Interviewer: This site on a eukaryotic glutaredoxin mixes greasy helix and strand side chains with loop backbone and a few charges. How does a binder cover the oily parts without stranding polar groups away from water?

The target is: MALAKAKEIVASNPIVVFNKSYCPYCVAVKELLRKLGATYKVIELNTESDGSEIQASLKEWTGQHIVPNVFIGGKHIGGCDDN

The starting minibinder is: MSSERSVLFSPDIIEGIIELLEAIAKGEEEEVKEVVKELSEEGPRAADVVDDVIEMGKKMSPKDLERLIEILRFFLEIKREEEKESQ

Designer: Every structure and outcome here is computed, and none is measured. Each round makes substitutions in the parent, the best design so far.

Interviewer: How would you characterise the impact of R5S/D64Q/E70A on the bound state?

Designer: It is predicted to be stabilised, and this becomes the parent. On the binder's fourth helix, Q64 keeps the aspartate's packing and backbone hydrogen bond with target Y25, while A70 largely loses touch with target I77. Loop position 5 stays off the interface. The contacts don't explain the gain.

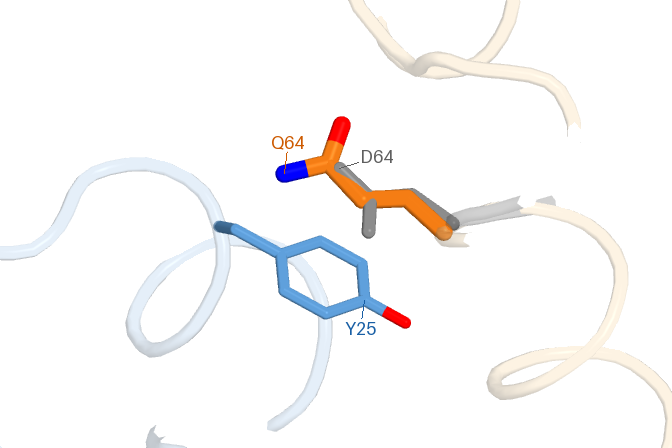
D64Q beside target Y25, with the old side chain gray, the new one orange and the target blue. Each close-up shows one of several predicted models, with close polar atoms joined by dashes; the text goes by what most predictions agree on, which may be fewer bonds.

Interviewer: Is P11A/Q64E/R67Y likely to strengthen binding?

Designer: No, it is predicted to weaken it, so the parent stays. Binder R67 rests against target I66 and hydrogen-bonds to the P68 backbone; tyrosine trades both for contact with target G78, which may be the cost. Binder E64 keeps the glutamine's contacts, and position 11 has none.

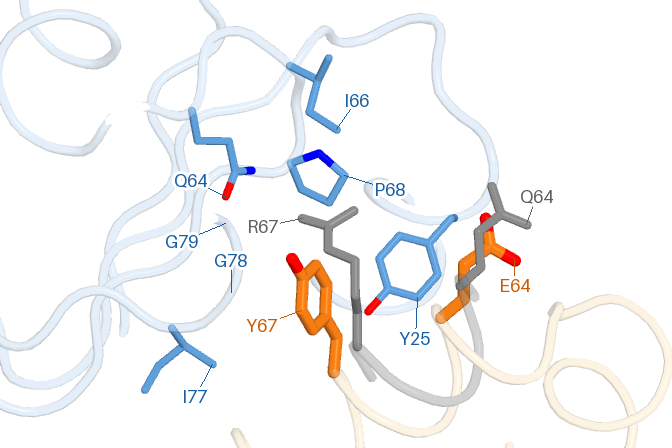
R67Y and Q64E near target Y25, I66, P68 and G78.

Interviewer: Is the V53T/K63M/A70G variant going to bind the target worse?

Designer: No, about equally in the model, and it isn't kept. Threonine in the binder's third helix loosens the contact with target L32, but binder I17 now reaches that leucine, perhaps compensating. M63 only grazes target D81, and G70, like alanine, skims target I77.

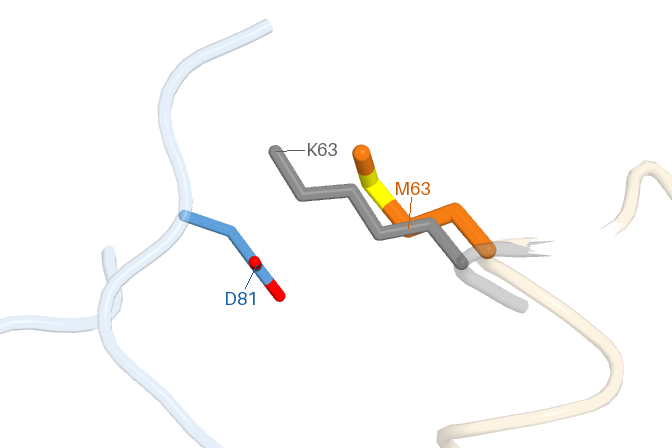
K63M beside target D81.

Interviewer: What does I17V/K63Y/I71W do to the bound state?

Designer: The modelled complex is greatly destabilised, and the parent stands. Binder I71 sits among target L33, V70 and I77; tryptophan loses L33 and may be too bulky there. Y63 gains contact with target C80 and D81, while V17 stays marginal, so the blame can't be assigned with certainty.

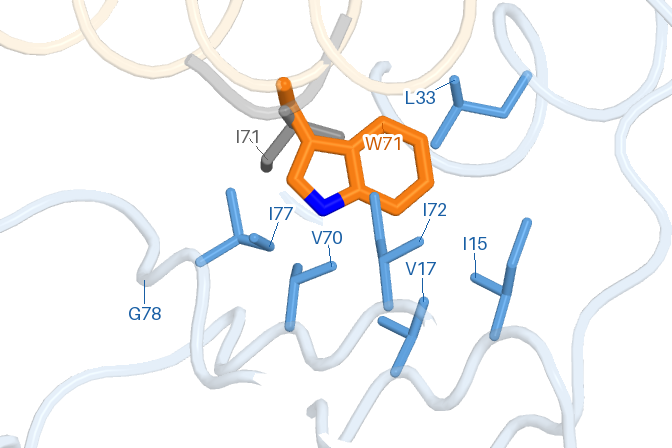
I71W among target L33, V70 and I77.

Interviewer: Is V49L/Q64N/R67E likely to tighten binding?

Designer: No, predicted binding is far weaker, so it is dropped. E67 gives up target I66 and P68, and glutamate cannot replace arginine as a hydrogen-bond donor. Binder positions 49 and 64 keep their partners, but V53 and I71 lose target L32 and L33, respectively.

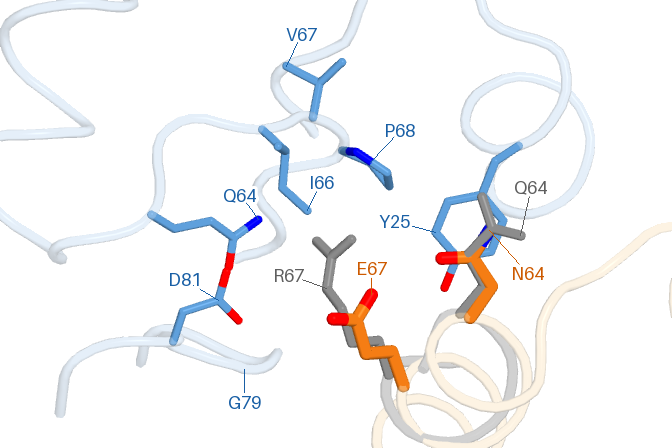
R67E and Q64N near target Y25, I66 and P68.

Interviewer: Will the D12R/R67H/F75Y variant bind worse?

Designer: No, better by prediction, and all three carry forward. H67 trades the arginine's contacts for hydrogen bonds to target Y25 and the I77 backbone, lying along target G78 and G79. Y75 keeps the phenylalanine's packing against target I15, L36 and A38, and adds hydrogen bonds to the backbone of the last two. Both rings seem to satisfy polar groups while covering surface, though their contributions can't be separated. Binder position 12 stays clear of the target.

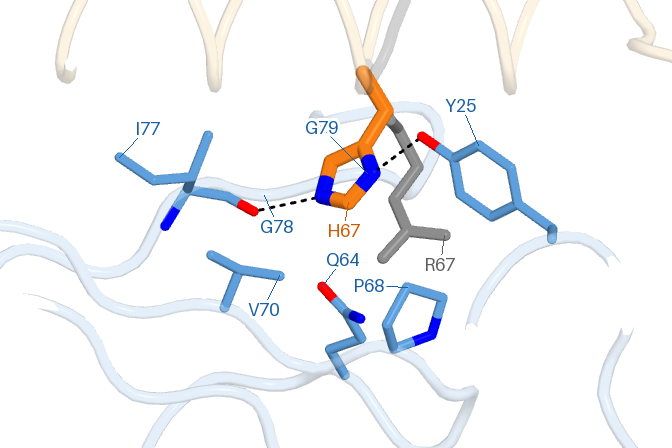
R67H near target Y25, I77, G78 and G79.

Interviewer: How does A70R/I78F affect the bound state?

Designer: It is stabilised in the model, making this the new parent. Where alanine hardly reaches the target, R70 hydrogen-bonds to the backbone of target G78. Binder F78 retains the isoleucine's contacts with target I15 and I72, and its broader ring adds P14. Meanwhile, binder H67 shifts its backbone bond from target I77 to G78. Either substitution could supply the gain.

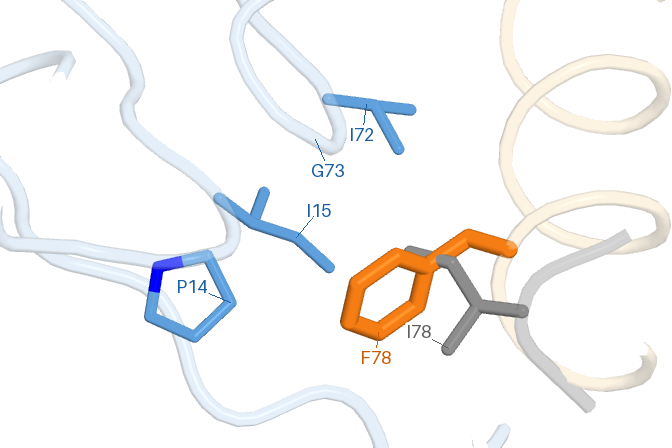
I78F against target P14, I15 and I72.

Interviewer: Should H67Q/L68M/Y75F strengthen binding?

Designer: No, weaker binding is expected, and the parent remains. Without the hydroxyl, F75 loses the hydrogen bonds to target L36 and A38, along with packing against L33 and L36. Q67 still bonds to target Y25 and switches its backbone partner to P68, while M68 adds target A28 and V29. The missing hydroxyl is a plausible cause.

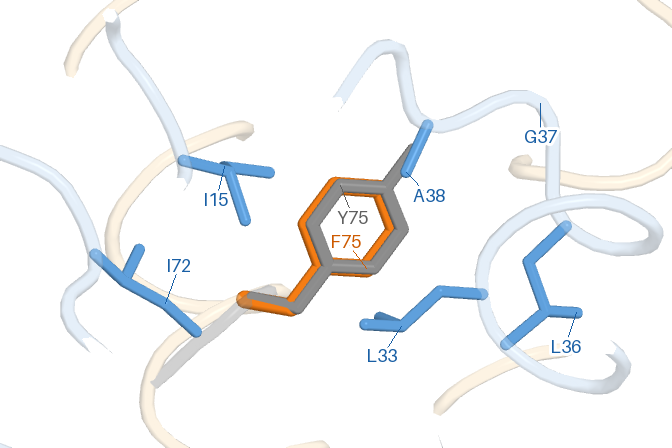
Y75F among target I15, L33, L36 and A38.

Interviewer: Is the L8Y/F9E/I71T variant going to bind worse?

Designer: No, predicted binding is about equal, and it isn't adopted. In the binder's loop, E9 only brushes target L36 and G37, where phenylalanine lies snugly, and Y8 adds little. T71 keeps target L33 but loses V29 and I77. A new hydrogen bond from binder R70 to the target I77 backbone may offset these losses.

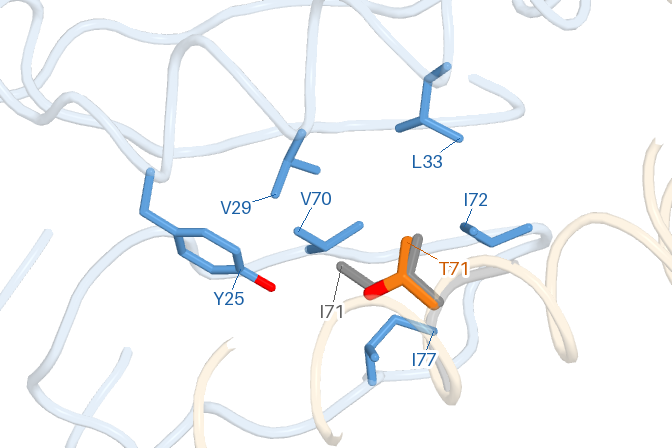
I71T near target V29, L33 and I77.

Interviewer: What is the impact of K63R/E66R on the bound state?

Designer: The computed stability is essentially unaltered, so the parent stays. R63 preserves the lysine's salt bridge to target D81 and adds contact with C80. Binder position 66, previously unengaged, hydrogen-bonds to target N83. Such bonds may merely replace bonds to water.

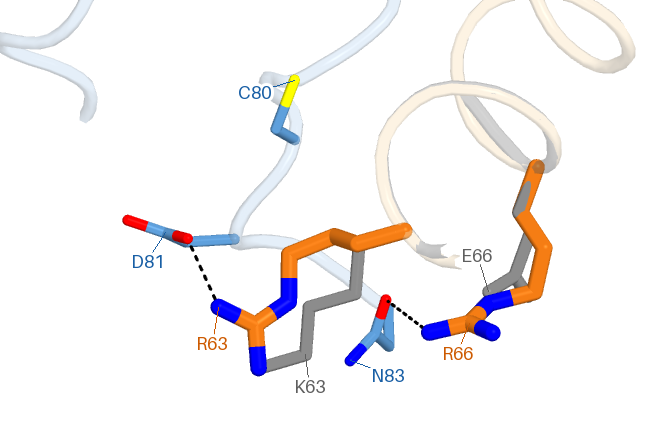
K63R and E66R beside target C80, D81 and N83.

Interviewer: Is F9W/L68V/Y75L likely to strengthen binding?

Designer: No, the model has it weaker, and it is set aside. Of the tyrosine's target partners, L75 keeps only I15, with neither hydrogen bond. The shorter V68 no longer reaches target L32. W9 meets target I15 and A38 and makes a backbone bond with L36, apparently without covering the loss.

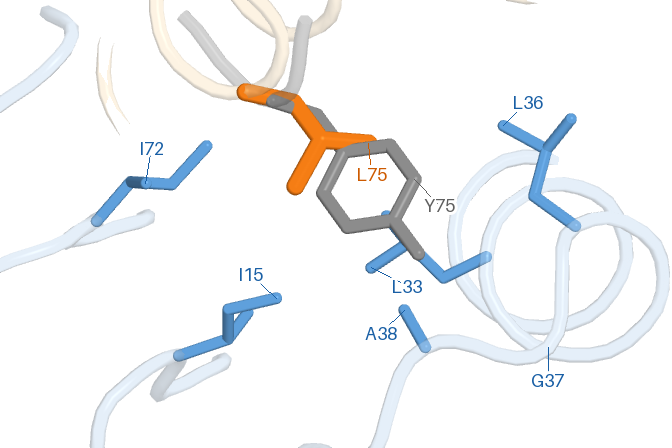
Y75L near target I15, L36 and A38.

Interviewer: Will the K63I/Y75K variant bind worse?

Designer: Yes, far worse in the prediction, and it is discarded. I63 touches target C80 but forfeits the salt bridge to D81. K75 loses the ring's packing and hydrogen bonds, scarcely reaching target A38 and I72. A charged amine probably suits this greasy patch poorly.

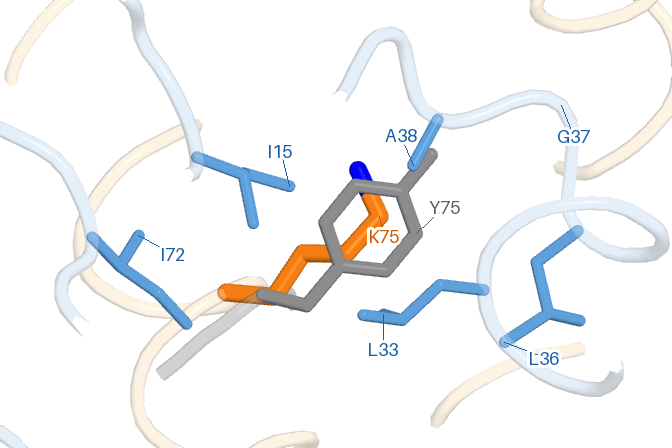
Y75K near target L36, A38 and I72.

Interviewer: How would you describe the effect of S40Y/D52L on the bound state?

Designer: It is predicted to be about as stable, and the parent is retained. L52 exchanges the aspartate's salt bridge with target K35 for wider packing across E31, L32 and K35, possibly an even trade. Position 40, in the binder's second helix, makes no lasting contact either way.

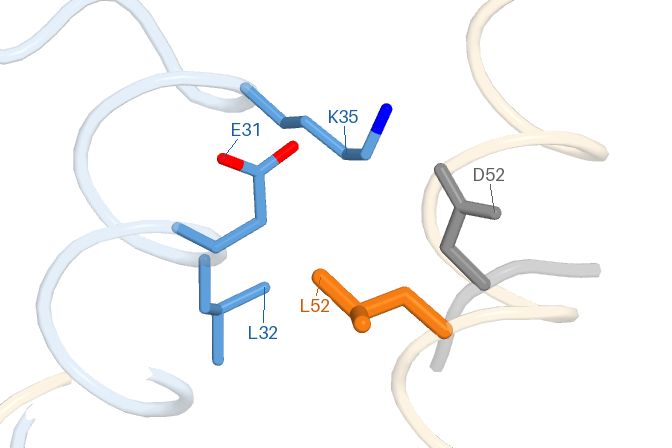
D52L against target E31, L32 and K35.

Interviewer: Is F9K/L68Y/L72Y likely to improve binding?

Designer: No, modelled binding is much weaker, so none is kept. K9 abandons target L36 and G37. Both tyrosines touch more of the target helix than the leucines do, yet binder V53 and M56 lose target L32. The larger rings may wedge the binder's third helix away.

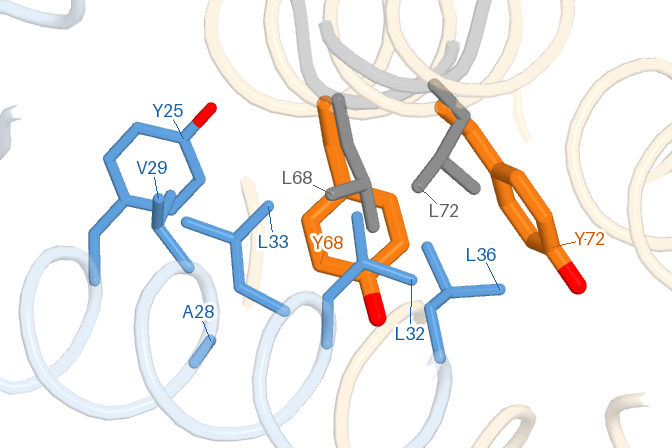
L68Y and L72Y along target Y25, V29, L32 and L36.

Interviewer: Is the L21I/L72W/Y75T variant going to bind worse?

Designer: Yes, it is expected to bind much worse, and the parent holds. The short T75 retains only target L36, without the backbone bonds. W72 adds target L36 to its L32 contact, but binder I71 loses target I77, perhaps through crowding. Binder position 21 remains outside the interface.

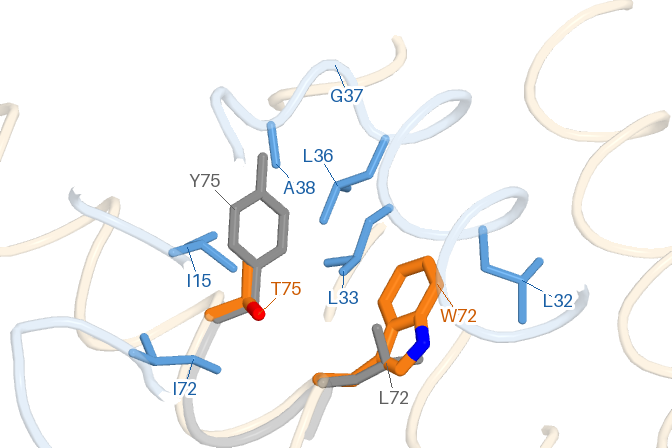
Y75T and L72W near target L32, L36 and A38.

Interviewer: What does L21M/E66R do to the bound state?

Designer: Its predicted stability hardly changes, and neither substitution carries forward. M21 comes just within reach of target L32, while R66 finds no steady partner this time, suggesting that its earlier bond to target N83 is easily lost.

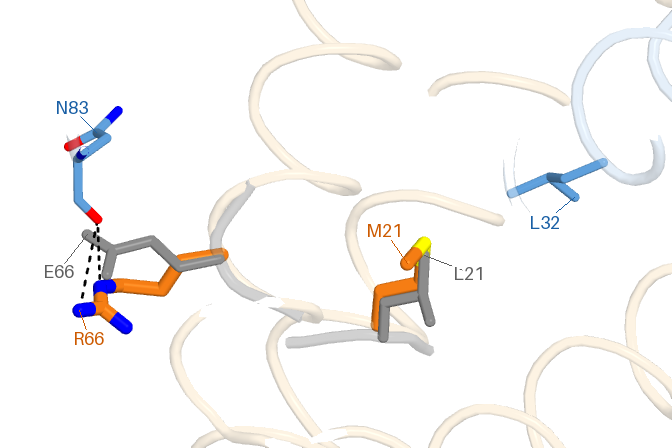
L21M and E66R with target L32 and N83.

Interviewer: Should V53D/L68K/L72M strengthen binding?

Designer: No, computed binding is far weaker, and it is dropped. K68 and M72 still lie against target L32, but D53 leaves it, as does binder M56. Placing two charges around that leucine probably carries a steep cost in shedding water.

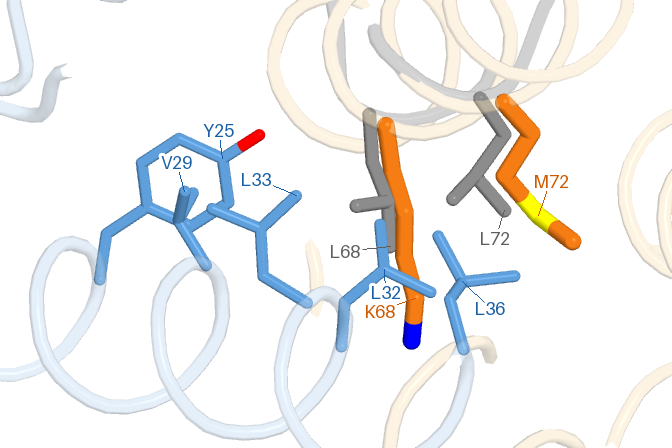
L68K and L72M near target Y25 and L32.

Interviewer: Will the F9L/R70Y/Y75M variant bind worse?

Designer: Yes, far worse in the model, so the parent stays. Y70 leans on target I77 but lacks the arginine's bond to target G78. M75 keeps target I15 and L33 while losing L36 and A38, and L9 loses target G37. Giving up hydrogen bonds to the backbone in both regions is a likely cause.

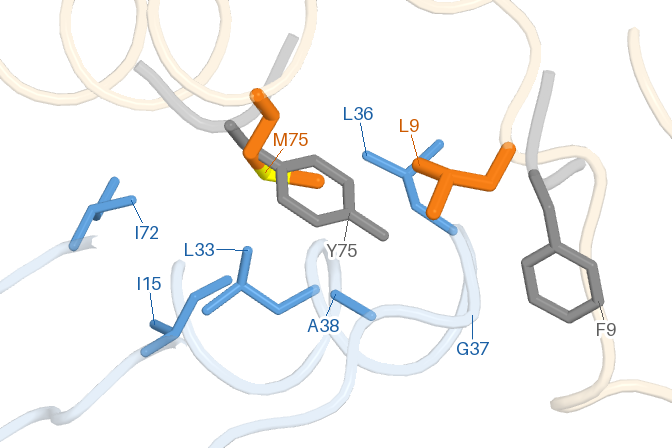
Y75M and F9L near target I15, L33, L36 and A38.

Interviewer: Which design comes out best overall?

Designer: The one carrying R5S/D12R/D64Q/R67H/E70R/F75Y/I78F, which is predicted to bind far better than the start, with a confidently modelled interface.

Its sequence is: MSSESSVLFSPRIIEGIIELLEAIAKGEEEEVKEVVKELSEEGPRAADVVDDVIEMGKKMSPKQLEHLIRILRFYLEFKREEEKESQ

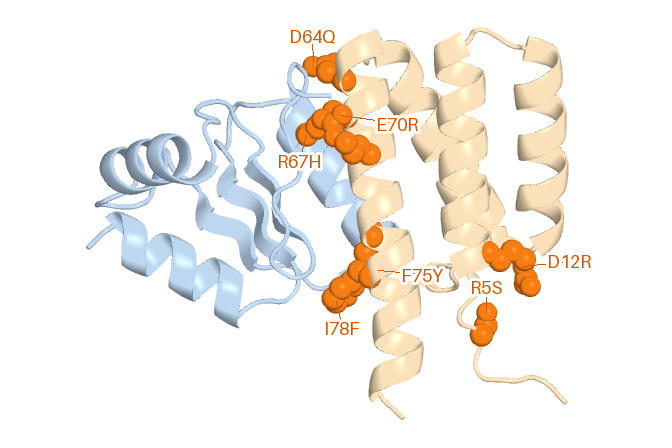
The final complex, with the target pale blue, the binder pale orange and side chains that differ from the start as orange spheres.

Interviewer: So what does this target want from a binder?

Designer: Since substitutions always come in groups, individual roles are inferences. The predictions favor a fourth helix that combines hydrophobic packing with hydrogen bonds to the target's backbone. Tyrosine at binder position 75 is the clearest case: its ring covers target I15, L33 and L36, its hydroxyl bonds to the backbone, and every variant replacing it fares worse. They also favor histidine at 67 and arginine at 70, bonding to the target's glycine loop, and phenylalanine at 78, which joins binder F74 over target I72.

Around target L32, they favor medium-sized nonpolar side chains: binder V53, M56, L68 and L72. Binder M60 and Q64 flank target Y25. The salt bridges from binder D52 and K63 look more negotiable, and position 71 tolerates threonine in one combination.

The things to avoid appear to be new charges at binder positions 53, 68 and 75, glutamate at 67, and large rings at 68, 71 and 72. Extra contact from one side chain seems to count for little when its neighbours lose theirs.